# Nanobody substitutions against a Bacillaceae sporulation protein

The target was a sporulation protein from Bacillaceae, or possibly one domain of it.

Target sequence: MLLRKTMSLLGIGSAKIDLILEKRTYAPGEKVSGYFLLKGGTVDQTIKHIHCDLVMVDDEKEQETVVDTTTILSSRKIQSNEEDQLSFSFTIPEDSERSRKNLYYYFKSKLVFHEGMESKDHDIIYLKSNL

Starting nanobody, numbered sequentially along the chain: EVQLLESGGGEVQPGGSLRLSCAASGFTFSNSIMSWYRQAPGKQREWVSTILSLGIASYAESVKGRFTISRDNAKNTLYLQMSSLRAEDTAVYYCAKLGSEGSSSFVIDAPDYWGQGTLVTVKP

Predicted starting complex, target first:
Amino acid sequence: MLLRKTMSLLGIGSAKIDLILEKRTYAPGEKVSGYFLLKGGTVDQTIKHIHCDLVMVDDEKEQETVVDTTTILSSRKIQSNEEDQLSFSFTIPEDSERSRKNLYYYFKSKLVFHEGMESKDHDIIYLKSNL
Amino acid sequence: EVQLLESGGGEVQPGGSLRLSCAASGFTFSNSIMSWYRQAPGKQREWVSTILSLGIASYAESVKGRFTISRDNAKNTLYLQMSSLRAEDTAVYYCAKLGSEGSSSFVIDAPDYWGQGTLVTVKP
Repeated sequence: MLLRKTMSLLGIGSAKIDLILEKRTYAPGEKVSGYFLLKGGTVDQTIKHIHCDLVMVDDEKEQETVVDTTTILSSRKIQSNEEDQLSFSFTIPEDSERSRKNLYYYFKSKLVFHEGMESKDHDIIYLKSNL
Repeated sequence: EVQLLESGGGEVQPGGSLRLSCAASGFTFSNSIMSWYRQAPGKQREWVSTILSLGIASYAESVKGRFTISRDNAKNTLYLQMSSLRAEDTAVYYCAKLGSEGSSSFVIDAPDYWGQGTLVTVKP
């Protein structure tokens, strides 16, 4: 009991977040639809908030830019091994730069617990023209 | 208005099979993300399976390999094929539609439309 609780405070056996998207390629202005899959860890934990960023990566400039961000406040408890989901959507800005060999995007998702631990997920996408 | 109507529940023996259906109306079904949830007596509602509009599906660990979610976009119908049923699968099964478009760039929400449920009973 105490060892499992201590390991959870260090992030071992924490709940996980995974973003499931319909596809990997989108156009500026398009709605990205998907959902977060939440899976409880080895002990009960209480969500503090969920962060999600869209990040642009420019490998030539070795630069990352946060294009947009959100934080959802929650007091939801996730029991050990409980599974659930949350819907997810994001509308890509019309003026977004298209992806190329050295420029791409990813969603950075972070589940933050009141117990002070985090669970993260990264999901790469590409922005292209419509046909 | 969004309407979801489940059917196909009933009693079965352990190891048996059932196919649940959910008739959907009031939205563009072919573009939607659809889910099944279930709630056993005295328990919290739990997620069972989700299917994306393009057919990619995810399953709770407890049902993986035994349940198959599918959709027929021509009939606006969501299905759950259940096989190798166990006593712990006894529950009211709910069809759910994932999130509406929000007013901000990001929308993150619990499912916001639910059916009335259909009861599945697996005999002891």

All structures and binding outcomes here came from prediction, and none was measured.

## CDR2 and the CDR3 contacts with the target's strands

The first design was S58N+I108L+D109N. Binder S58 had hydrogen-bonded to target Y35, I108 had rested on target F36, I72, L86 and F88, and D109 had paired backbones with target S87. The variant was predicted to gain affinity and became the running best. N58 added packing on target Y35, N109 kept the backbone bonds, and L108 exchanged target L86 and F88 for I50. This design alone could not show which substitution helped.

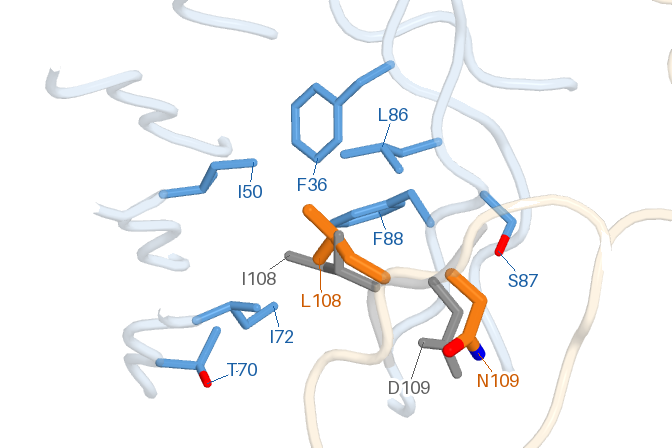
I108L and D109N near target F36, I50, I72 and S87, with old side chains gray, new ones orange and target residues blue. Throughout, dashed lines are the polar contacts of just the one model drawn; the text goes by what most predictions agree on, which may be fewer bonds.

L98V shortened a CDR3 leucine that lay against target Q85 and S87. The modelled bond with the target was weaker than in the running best. Valine retained only S87, and binder T50 also lost its packing on Q85, so leucine's extra reach probably mattered.

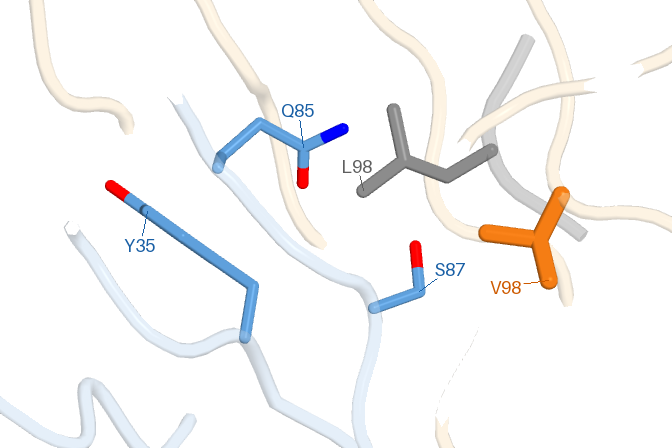
L98V beside target Y35, Q85 and S87.

L108Y replaced the leucine touching target F36, I50 and I72. In the model, it appeared to leave the binder far worse at binding. No reliable pose emerged. A large ring with a polar tip may not have fitted this hydrophobic patch.

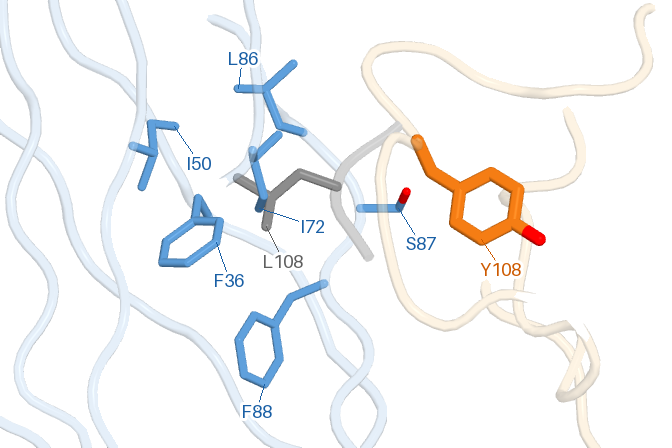
L108Y among target F36, I50, I72, L86 and F88.

F106I+L108I+A110V altered three CDR3 residues. F106 had covered target C52, D53, D68, T69, T70, F88, F90 and F107, L108 had met target F36, I50 and I72, and A110 had grazed target R76 and L86. Predicted binding was far inferior to that of the running best. The binder could not be placed with confidence. Losing the broad phenyl ring was a plausible cause, though not an isolated one.

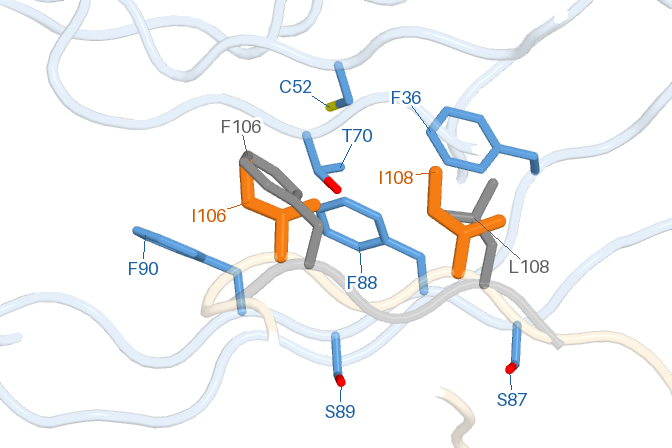
F106I and L108I near target F36, C52, T70, F88 and F90.

## The CDR3 margin and CDR1

S100D put an acid at a CDR3 position that had no consistent target contact. The variant was expected to lose much of its affinity. It gave no dependable pose, and the serine's contacts did not explain the loss.

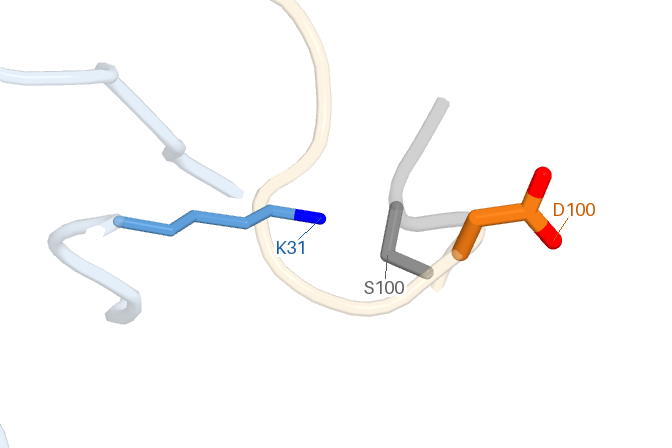
S100D near target K31, with the variant laid onto the earlier design's pose.

S35Y enlarged the CDR1 serine that hydrogen-bonded to target Q85. Computed binding was far weaker than in the running best. The model settled on no convincing complex, perhaps because tyrosine needed more room than this polar contact allowed.

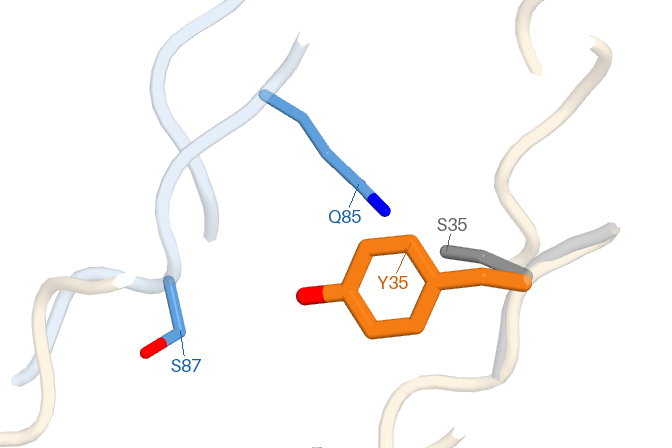
S35Y near target Q85 and S87, with the variant laid onto the earlier design's pose.

## Hydrophobic contacts of CDR3 and CDR2

L108I, this time alone, restored the starting residue where leucine touched target F36, I50 and I72. In the model it left the binder better at binding, and it was carried forward. Isoleucine gave up target I50 and regained L86 and F88. Its branching near the backbone probably suited both the patch and the extended shape of CDR3. This pointed to S58N, D109N or both as the source of the first design's gain.

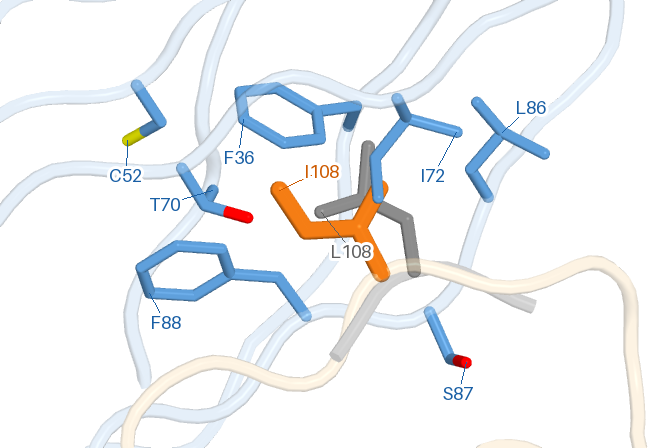
L108I among target F36, I72, L86 and F88.

L52M changed a CDR2 leucine resting on target E22 and Y35. The design was predicted to bind better than the running best and took its place. Methionine kept both contacts and also reached target I20 and L21, presumably because its longer, flexible chain could follow the surface further.

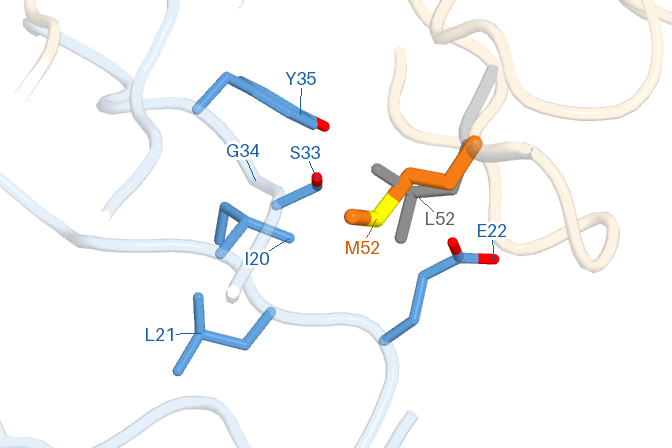
L52M beside target I20, L21, E22 and Y35.

F106D put a small acid in place of the ring spanning the target surface around C52, D68, T70, F88 and F90. A large loss of affinity was predicted. Aspartate held no lasting contact, and binder S105 lost its hydrogen bond to target D68. Lost packing and repulsion from D68 were both likely contributors.

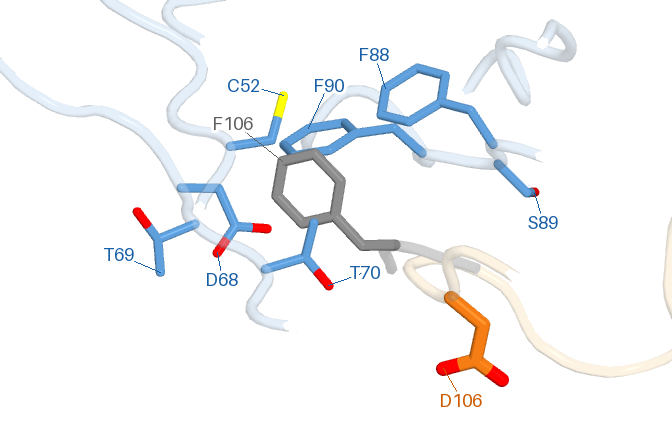
F106D near target C52, D68, T70, F88 and F90.

F106H replaced the same phenylalanine, with its wide contact area, by histidine. The modelled bond was about as strong as in the running best, which kept F106. Histidine lay against target D68, T70, F90 and T91 and hydrogen-bonded to D68 and the T91 backbone. A flat ring with polar bonds apparently made up for a smaller footprint.

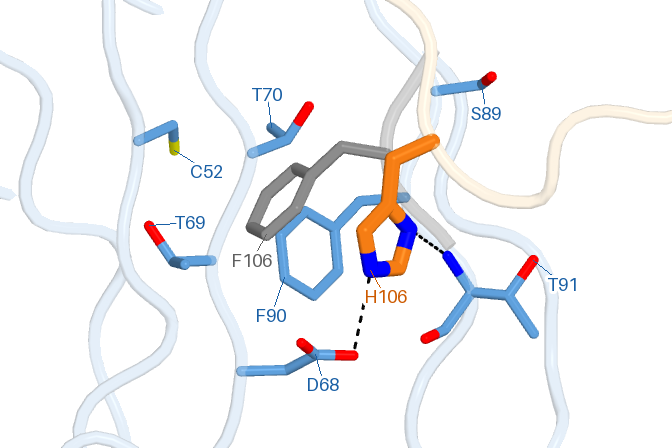
F106H beside target D68, T70, F90 and T91.

## Around target E22, D68 and Q85

I56T+N58P+S105D changed two loops. Binder I56 had leaned on target E22, and N58 had hydrogen-bonded to target Y35. Binder S105 had bonded to target D68, touched F90 and paired backbones with T91. In the model, the variant appeared far worse at binding. T56 only brushed E22, P58 touched Y35 without a hydrogen bond, and D105 merely grazed target S89. Repulsion from D68 or proline's backbone constraint could have been responsible, but the effects were not separated.

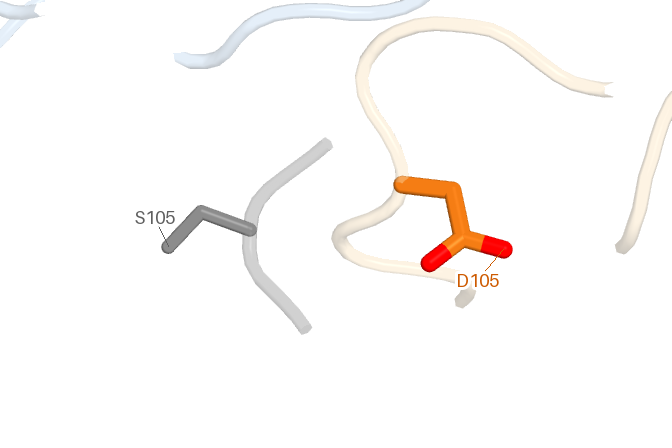
S105D with the old binder laid onto the new pose and no target residue close enough to draw.

S35D added charge to the binder position that hydrogen-bonded to target Q85. For binding, it was computed to be far inferior to the running best. No trustworthy pose remained. Together with S35Y, this suggested a site that needed a small, neutral side chain.

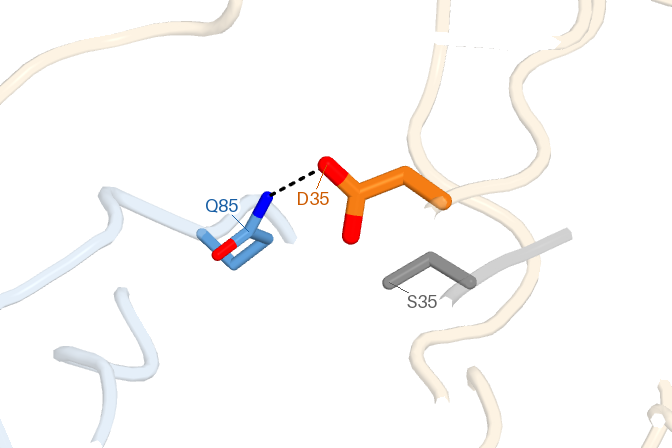
S35D beside target Q85.

P111Q replaced a CDR3 proline in only glancing contact with target Q85. The variant was predicted to lose affinity. Glutamine found no stable partner, and binder S105 lost its contacts with target D68, F90 and T91. The proline may have helped indirectly by holding the loop in shape.

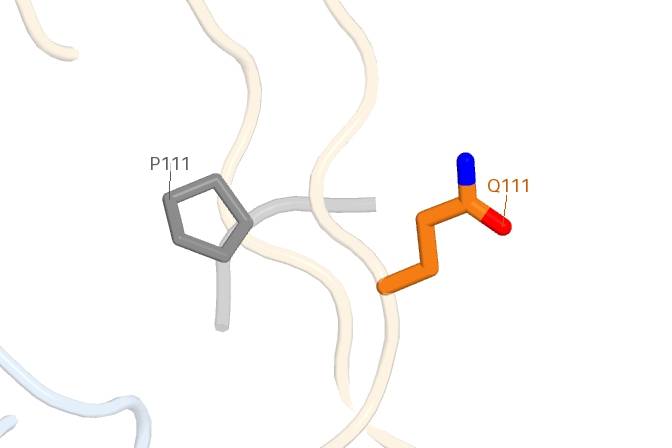
P111Q with the old binder laid onto the new pose and no target residue near enough to show.

S53Y+I56V changed two CDR2 neighbors of target E22, with which S53 had made side-chain and backbone hydrogen bonds and against which I56 had packed. The computed bond was weaker than in the running best. Y53 only skimmed target E22 and S33. V56 kept the packing, and it and binder G55 gained backbone bonds to E22. These perhaps failed to replace the serine's bonds, although neither substitution was tested alone.

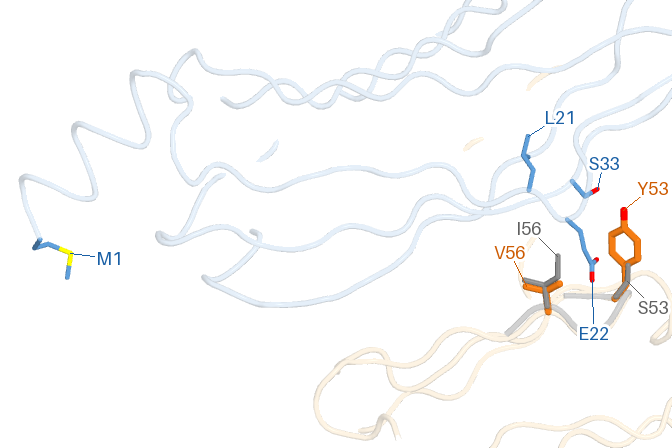
S53Y and I56V near target L21, E22 and S33.

## CDR3 along target S87 to T91

S35H+F106K+V107H replaced the serine bonded to target Q85, the ring covering the patch around target F88 and F90, and the valine whose backbone paired with target S89. The modelled binder appeared far worse at binding. Its pose shifted, and H35 touched Q85 without the hydrogen bond. K106 formed a salt bridge with target D68, while H107 bonded to the S89 backbone and packed around it. These contacts seemingly could not offset those lost, but no single substitution could be blamed.

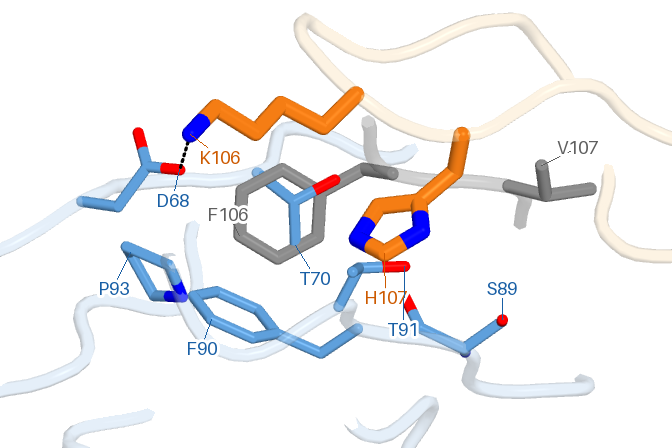
F106K and V107H near target D68, T70, S89, F90 and T91, with the old binder laid onto the new pose.

I56G+S105R changed the isoleucine on target E22 and the serine contacting target D68, F90 and T91. Predicted binding was on par with the running best, and the pair was not kept. G56 had no persistent contact. R105 retained the backbone pairing, formed a salt bridge with D68 and lay along target F90, T91 and P93. A gain there may have balanced a loss in CDR2, or both may have mattered little.

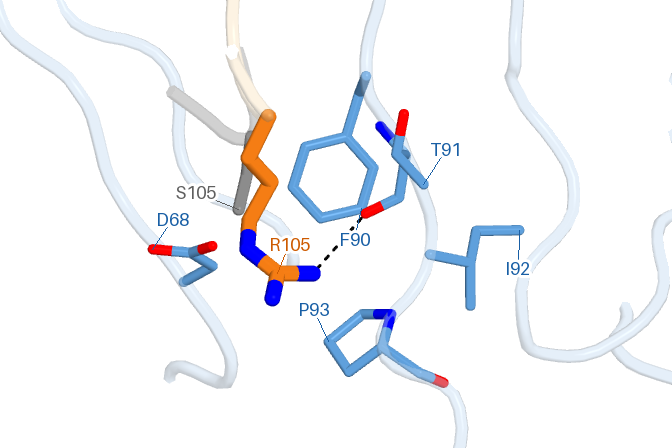
S105R beside target D68, F90, T91 and P93.

G99Q+N109T altered two CDR3 residues whose backbones hydrogen-bonded to target S87. The variant was predicted to gain affinity and became the running best. Both bonds persisted, and T109 showed a further backbone bond to S87 that earlier designs had also made. The contacts explained little of the gain. Threonine's preference for strands or the removal of a flexible glycine might have steadied the loop.

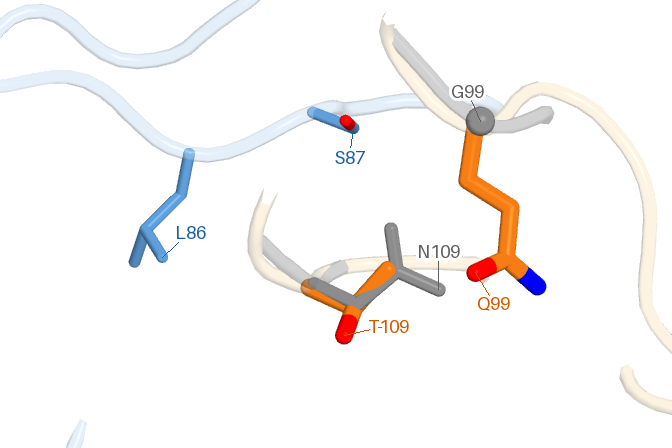
G99Q and N109T beside target L86 and S87.

## The whole interface

That last design was the best overall and was predicted to bind far better than the start, from which it differed by L52M+S58N+G99Q+D109T.

Final sequence: EVQLLESGGGEVQPGGSLRLSCAASGFTFSNSIMSWYRQAPGKQREWVSTIMSLGIANYAESVKGRFTISRDNAKNTLYLQMSSLRAEDTAVYYCAKLQSEGSSSFVITAPDYWGQGTLVTVKP

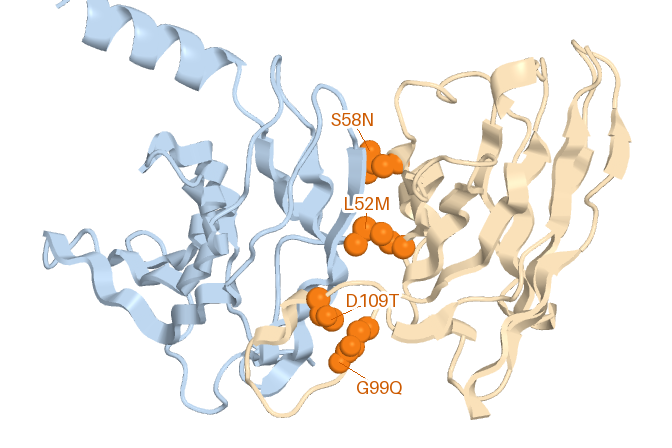
The final complex, with the target pale blue, the binder pale orange and side chains that differ from the start as orange spheres.

The predictions favored a CDR3 that lay along the target like an extra strand, with the backbones of binder 105, 107 and 109 paired to target T91, S89 and S87. Its side chains did best with a flat ring at 106, either phenylalanine or histidine, isoleucine at 108 and leucine at 98. Serine at 100 and proline at 111 were worth keeping, and Q99 and T109 were favored as a pair.

Elsewhere on the binder, the models preferred a small, neutral serine at 35 facing target Q85 and a flexible methionine at 52 reaching target I20 and L21. The best design also had hydrogen-bonding side chains at 53 and 58 for target E22 and Y35. Binder I33, Y37, W47 and T50 made contacts too, but were never varied.

The predictions argued against acids at binder 35, 100 and 106, and possibly at 105, which faced target D68. They also disfavored tyrosine at 35 and 108, and perhaps at 53, where smaller side chains already made close contact.